# Editing a nanobody against a DUF3037 domain-containing protein

The target was a DUF3037 domain-containing protein from Bacteroidota.

Target sequence: MQEKNLYEYAIIRLLPNVEREEFLNVGLILFCKHKKFIKVAFEVDENRLKAFATIDVDFIKRNLLAFQQIANADKDAGLVATFDLPSRFRWLTAMRSSMIQTSRPHPGMCADLEKTFDRIYAQLVSQMEE

Starting nanobody, numbered sequentially along the chain: EVQLVESGGGLVQPGGSLRLSCAASGRTSSTFLSGWFRQAPGKGRELVASIARNGDFTYYPDSVEGRFTISRDNAKRMVYLQMNSLRAEDTAVYYCAAEAGSIYVPTTIYWGQGTQVTVSS

A model of the two together, with the target as the first chain:
């Protein structure tokens, strides 16, 4: 029987006008404390974003990259990047009133964290069917 | 622009307590994270506590967890660091810091001038 890992994931969302509560799924973060695992990926489709709202695509890309850099504890990504792994995840997924937010974290169990990330990303984020 | 002024440093015996204060002025509404750093002679600056603007998130490294507590009073524009069970290795210049910009794209860290904390017998 394969070892199961408790993980949490959250969907990264773009809300061009927070008051309207309309959003696009643009990425995924997945965290497992016991395996010291965290991964962020995102997808920016400029045509979809511009059809959805008047938006500065380069600003959004910089914010999503910064989100990823914080998750990875990249040098020079600000004060939060110096936090421990669980704290970086909790900071990044905390409820906010900003253009980039996440869903609430969703727990799960899996044998393979990378495969689980790819499956959830394809299911909830990817738009490759076209 | 944000200005930060620390106070409350001094000489204290091992096991003692000390409370540092950080007074902020200027465009404090643009900051989203405040923190305390320390720097011992010959070493780099080390984060010892951080707190979000609305107070809903705090962080402490293992070296001070359970001994130091950060808090804030937004009405007074103050951030505090309560330091308990002080040890000789806590001796350092303590700096207040505030980070501005967006939550994910910080643009500037503001620093105070520092306050000396010395823990000795």
């Amino acid at each position: 029987m394969q070892e199961k890992n408790l993980y949490e994931y959250a969907i990264i969302r773009l809300l061009p006008n927070v008051e309207r509560e309309e959003f696009l799924n643009v990425g995924l973060i997945l965290f497992c404390k016991h395996k010291k695992f965290i991964k962020v990926a995102f997808e920016v489709d400029e045509n979809r974003l511009k059809a959805f709202a008047t938006i500065d695509v380069d600003f959004i890309k910089r914010n999503l990259l910064a989100f990823q850099q914080i998750a990875n504890a990249d040098k020079d990504a600000g004060l939060v990047a110096t936090f421990d792994l669980p704290s970086r995840f909790r900071w990044l997924t905390a409820m906010r009133s900003s253009m980039i937010q996440t869903s609430r974290p969703h727990p799960g169990m899996c044998a393979d964290l990378e495969k689980t990330f790819d499956r959830i990303y394809a299911q909830l984020v990817s738009q490759m069917e076209e | 622009e944000v200005q930060l002024v620390e106070s409350g440093g001094g000489l204290v015996q091992p096991g003692g307590s000390l409370r540092l204060s950080c007074a902020a002025s200027g465009r404090t509404s643009s900051t989203f994270l405040s923190g305390w750093f320390r720097q011992a002679p010959g070493k780099g600056r080390e984060l010892v506590a951080s707190i979000a603007r609305n107070g809903d998130f705090t962080y402490y490294p293992d070296s001070v967890e359970g001994r130091f507590t950060i808090s804030r009073d937004n009405a007074k524009r103050m951030v505090y660091l309560q330091m308990n069970s002080l040890r000789a290795e806590d001796t350092a210049v303590y700096y207040c810091a505030a980070e501005a910009g967006s939550i994910y794209v910080p643009t500037t860290i503001y620093w105070g001038q520092g306050t000396q904390v010395t823990v000795s017998s």

All structures and binding outcomes here were computed, and none was measured.

## Tyr104 to Gln

With Tyr104 to Gln in CDR3, the predicted interface was likely worse than the starting design's. Tyrosine had rested against the target's Phe67, Leu92, Arg96 and Ile100, whereas glutamine reached only Asn63. This largely hydrophobic patch seemed to need a broad ring. The starting design remained the incumbent, the best so far.

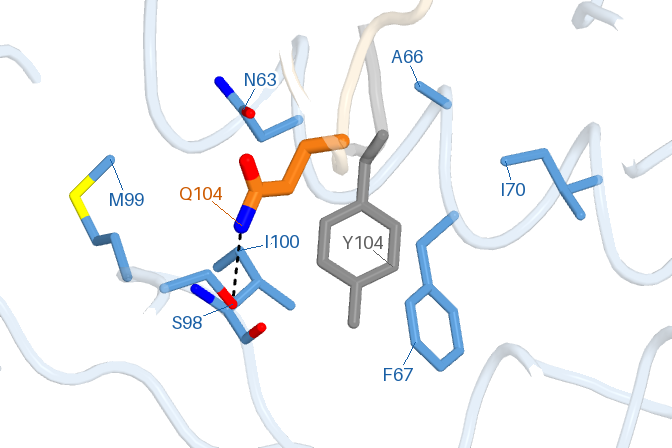
Tyr104 to Gln with target Asn63, Phe67 and Ile100, showing the old side chain in gray, the new in orange and target residues in blue. Dashes in these pictures mark polar contacts in a single prediction; some don't hold up in repeat predictions, and the text doesn't count them.

## Tyr59 to Glu

Tyr59 to Glu, in CDR2, likely disfavored complex formation in the model and was dropped. Tyrosine had contacted the target's Phe83, Asp84 and Ser87 and hydrogen-bonded to the Asp84 backbone. The glutamate variant sat in a different pose, with Glu59 only grazing target Ala94 and Met95. A charged side chain was probably a poor substitute for that packing.

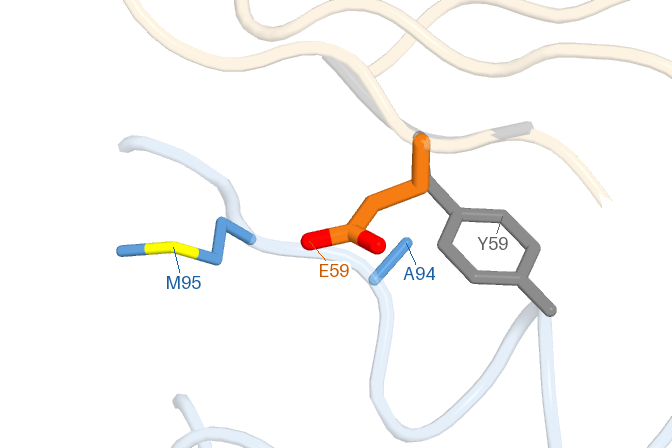
Tyr59 to Glu with target Ala94 and Met95, the old binder overlaid on the new pose.

## Ala52 to Val

The Ala52 to Val variant was predicted to bind worse and was discarded. The CDR2 alanine had touched the target's Trp91, but valine gave no reliable pose. There may have been little room beyond a methyl group.

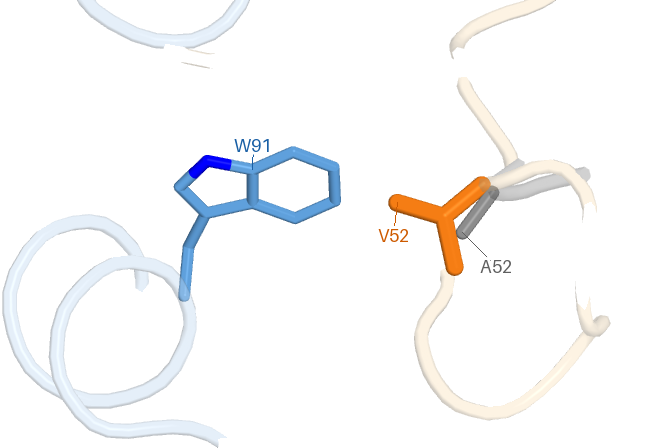
Ala52 to Val with target Trp91, the variant overlaid on the earlier pose.

## Leu33 to Trp, Phe57 to Gln, Tyr59 to Val and Ser102 to Leu

With these four edits, the predicted interface was far worse than the incumbent's, and none was kept. The model could not place the binder with confidence. Leu33 in CDR1 and Phe57 and Tyr59 in CDR2 had all contacted target Phe83, and the first two also met Trp91, while Ser102 in CDR3 had only brushed Asn63. Much of the hydrophobic contact changed at once, so no single edit could be blamed.

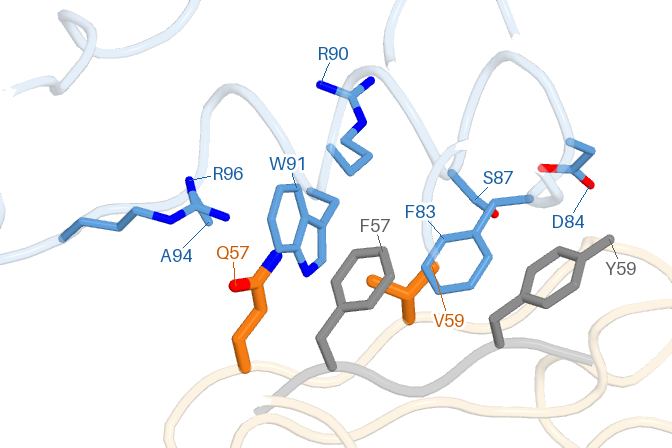
Phe57 to Gln and Tyr59 to Val with target Phe83, Ser87, Arg90 and Trp91.

## Tyr59 to Leu

Tyr59 to Leu likely favored complex formation in the model and became the incumbent. Leucine gave up target Phe83 and Asp84, including the hydrogen bond, but kept Ser87 and added Arg90 and Trp91. A compact hydrocarbon may have suited the tryptophan ring and arginine stem.

Other contacts moved too. The binder's Phe37 gained target Phe83, and its Asp62 formed a salt bridge with target Lys33. Binder Phe57 traded target Phe83 and Ser87 for Ala94, and binder Phe32 left Trp91.

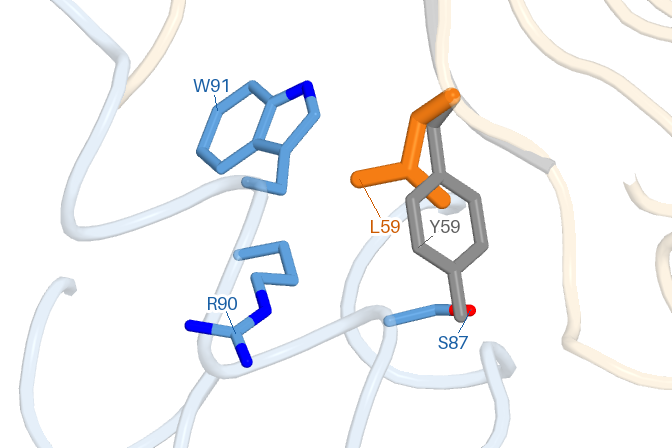
Tyr59 to Leu with target Ser87, Arg90 and Trp91, the old binder overlaid on the new pose.

## Leu33 to Phe

The Leu33 to Phe variant was predicted to bind far worse and was set aside. Phenylalanine kept leucine's contact with target Leu79 and added Val80, but binder Ser50 lost target Phe83, and the CDR3 contacts rearranged. The rigid ring may have disturbed a fit that depended on leucine's shape.

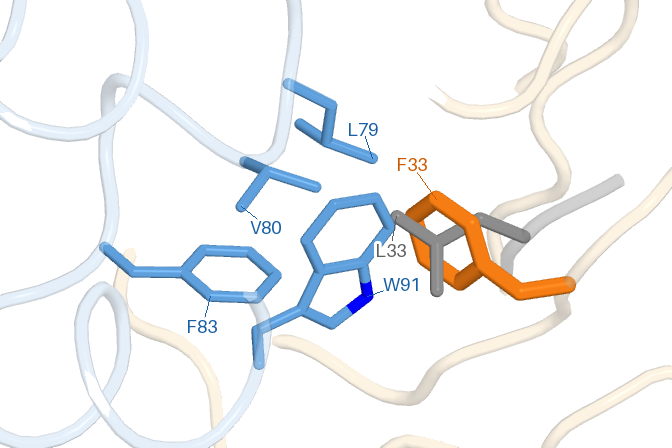
Leu33 to Phe with target Leu79, Val80, Phe83 and Trp91.

## Ile109 to Leu

Ile109 to Leu, in CDR3, gave a predicted interface likely worse than the incumbent's, so isoleucine stayed. It had lain against both Gly78 and Leu79 in a target loop, whereas leucine met only Leu79. The two side chains are isomers, which suggested that the position of the branch mattered.

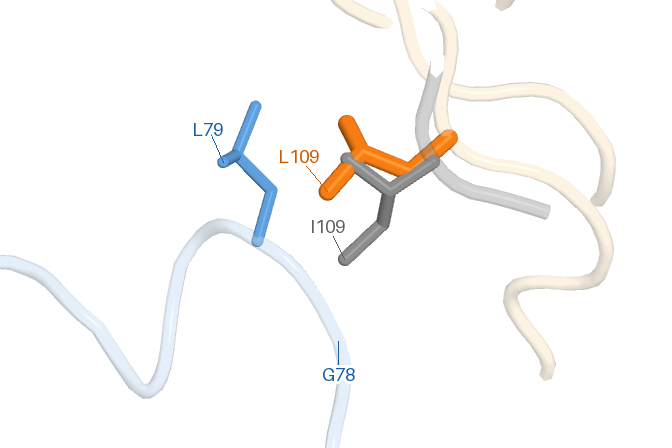
Ile109 to Leu with target Gly78 and Leu79.

## Ile103 to Tyr

Ile103 to Tyr, in CDR3, likely left modelled complex formation about unchanged and was not adopted. Tyrosine kept the contacts with target Trp91 and Met95, added Ala66 and Ile70, and hydrogen-bonded to Asn63. Binder Asp62 also gained a salt bridge with target Arg90. The contacts did not explain why these additions brought no gain.

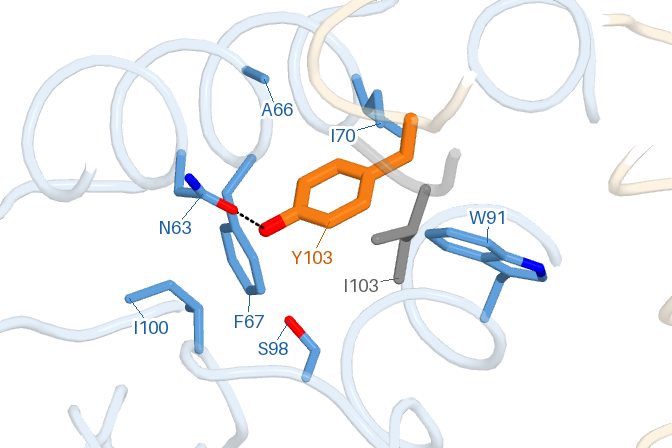
Ile103 to Tyr with target Asn63, Ala66, Ile70 and Trp91.

## Leu33 to Thr, Leu59 to Pro, Ile103 to Glu and Tyr104 to Thr

This variant was predicted to bind far worse, and the incumbent stood. Thr33 and Pro59 only skimmed the target, and Glu103 held no lasting contact. Tyr104 had covered the target's Asn63, Ala66, Phe67, Ile70 and Ile100, but threonine merely grazed target Arg62. The combined loss of nonpolar surface was a plausible cause.

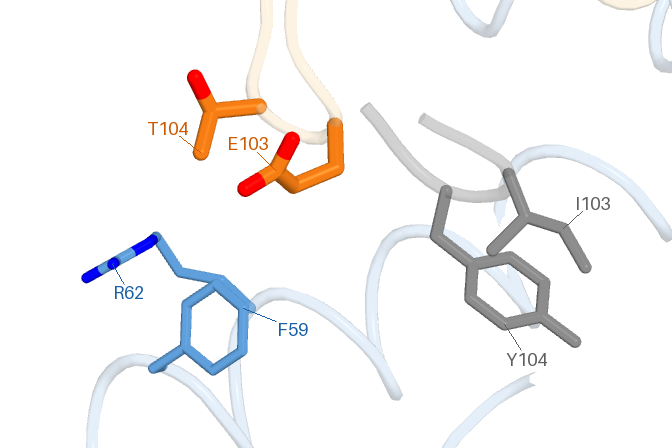
Tyr104 to Thr and Ile103 to Glu with target Phe59 and Arg62, the old binder overlaid on the new pose.

## Arg53 to Gly, Leu59 to Ile, Tyr104 to Phe and Thr107 to Ser

Together, these edits gave a predicted interface likely better than the incumbent's, and all four were carried forward. Ile59 met the same target residues as leucine. Phe104 retained most of tyrosine's contacts, exchanging target Ile70 for Trp91. Binder positions 53 in CDR2 and 107 in CDR3 had no stable target contact before or after. The contacts did not reveal the source of the gain.

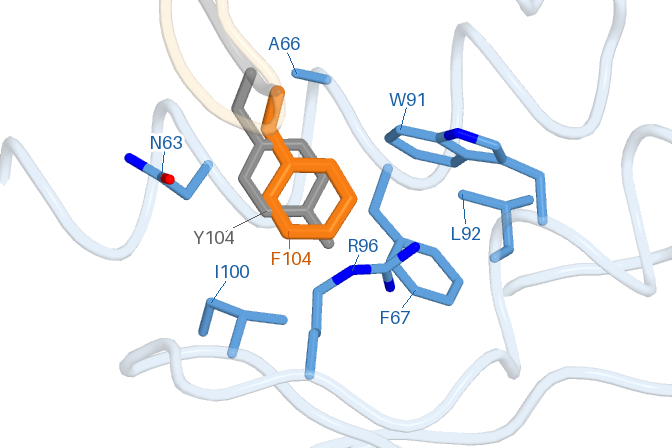
Tyr104 to Phe with target Asn63, Ala66, Phe67, Trp91 and Ile100.

## Phe104 to Tyr

Phe104 to Tyr likely left complex formation about the same in the model, so phenylalanine stayed. Both rings contacted the target's Asn63, Ala66, Phe67 and Ile100, with tyrosine meeting Ile70 and Ser98 instead of Trp91. The hydroxyl thus seemed unimportant, and the previous gain probably arose among the other three edits.

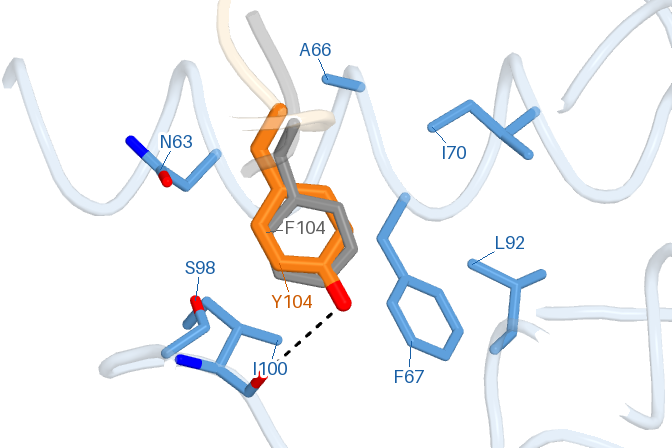
Phe104 to Tyr with target Asn63, Phe67, Ile70, Ser98 and Ile100.

## Leu33 to Tyr, Ser50 to Val, Ile59 to Glu and Pro106 to Glu

This variant was predicted to bind far worse and was dropped. The pose shifted, and binder Glu59 and Glu99 formed salt bridges with target Arg90 and Arg96, respectively. Meanwhile, binder positions 33 and 37 lost target Leu79, positions 47 and 50 lost Phe83, and Phe57 lost Trp91. The new charge pairs apparently could not offset that lost packing.

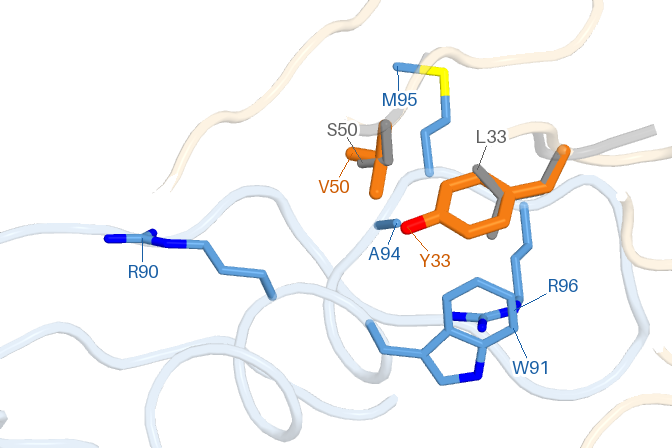
Leu33 to Tyr and Ser50 to Val with target Trp91 and Ala94, the old binder overlaid on the new pose.

## Thr31 to Ile

With Thr31 to Ile in CDR1, the predicted interface was likely better, and this design became the incumbent. Neither side chain made persistent contact with the target, although binder Ile103 regained a contact with target Trp91. An indirect effect on the loops was possible, but the contacts did not establish it.

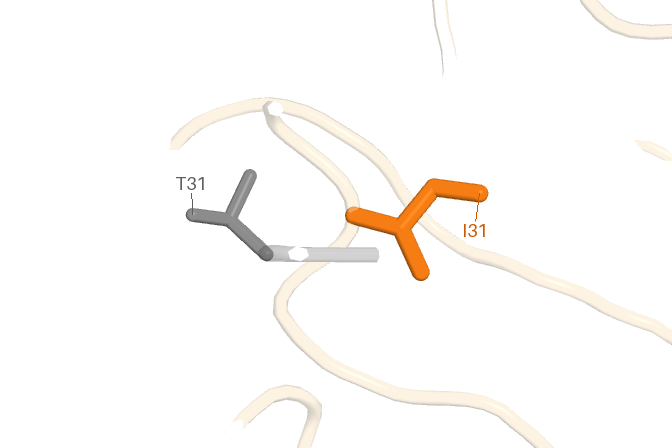
Thr31 to Ile, with no target residue close enough to draw.

## Ala52 to Ile

Ala52 to Ile strongly disfavored complex formation in the model and was not kept. Isoleucine pressed against target Trp91, which alanine by now only brushed, while binder Phe57 lost target Met95. As with valine, extra bulk may have crowded the site.

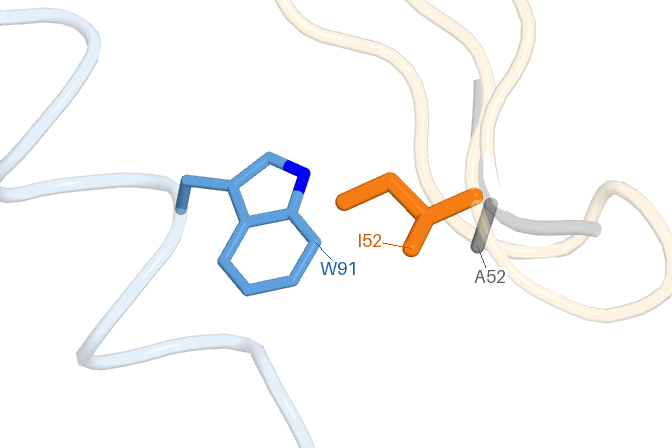
Ala52 to Ile with target Trp91.

## Leu33 to Phe, Phe57 to Met, Ala98 to Glu and Ile103 to Leu

This variant was predicted to bind far worse and was discarded. Phe33 again added target Val80, Met57 lacked phenylalanine's contact with Met95, and Leu103 exchanged Trp91 for Val80. Glu98, in CDR3, lost alanine's faint contact with target Leu79. Leu33 to Phe had fared badly alone, making it a suspect, but the effects could not be separated here.

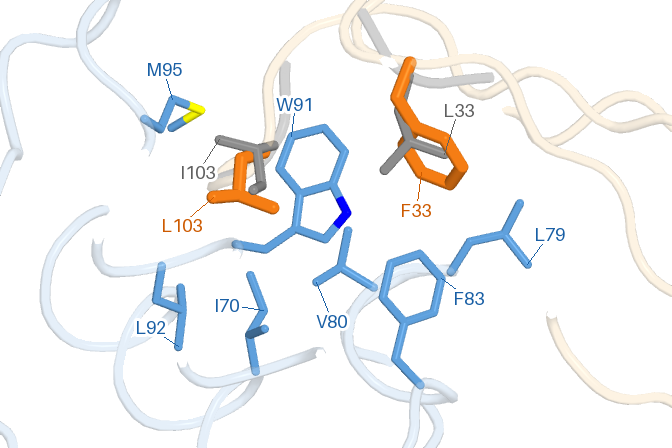
Ile103 to Leu and Leu33 to Phe with target Ile70, Leu79, Val80, Phe83 and Trp91.

## Ala52 to Leu

Ala52 to Leu gave a predicted interface likely worse than the incumbent's, so alanine stayed. Leucine reached the target's Trp91 and Met95, but binder Phe57 and Phe104 both lost Met95. All three larger side chains had now fared worse here, suggesting that bulk interfered with the surrounding fit.

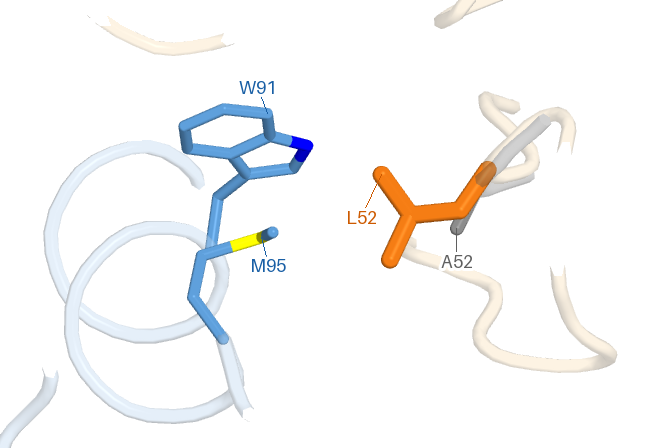
Ala52 to Leu with target Trp91 and Met95.

## The best design and what the target favored

The best design carried Thr31 to Ile, Arg53 to Gly, Tyr59 to Ile, Tyr104 to Phe and Thr107 to Ser. Its interface was modelled with confidence and was predicted to be far better than the starting one.

Final sequence: EVQLVESGGGLVQPGGSLRLSCAASGRTSSIFLSGWFRQAPGKGRELVASIAGNGDFTIYPDSVEGRFTISRDNAKRMVYLQMNSLRAEDTAVYYCAAEAGSIFVPSTIYWGQGTQVTVSS

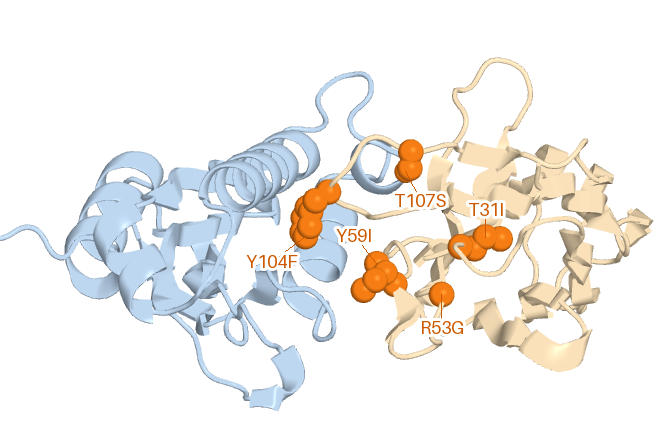
The final complex, with the target in pale blue, the binder in pale orange and side chains that differ from the start as orange spheres.

The predictions favored close-fitting hydrophobic cover of the target's Leu79, Phe83 and Trp91. Binder Leu33 touched all three, supported by Ser50, Phe57 and the framework residues Phe37, Leu47 and Trp111. Two polar links completed the fit: binder Glu99 to the target's Leu79 backbone, and binder Asp62 to target Lys33.

On the binder, the predictions favored leucine or isoleucine at 59, facing target Arg90 and Trp91, and an aromatic ring at 104, facing Phe67 and Ile100. Position 103 accepted isoleucine or tyrosine, and isoleucine was preferred at 109 and, away from direct contact, at 31. The changes to avoid were a ring at 33, added bulk at 52, glutamate at 59 and glutamine at 104, along with trading hydrophobic packing for salt bridges.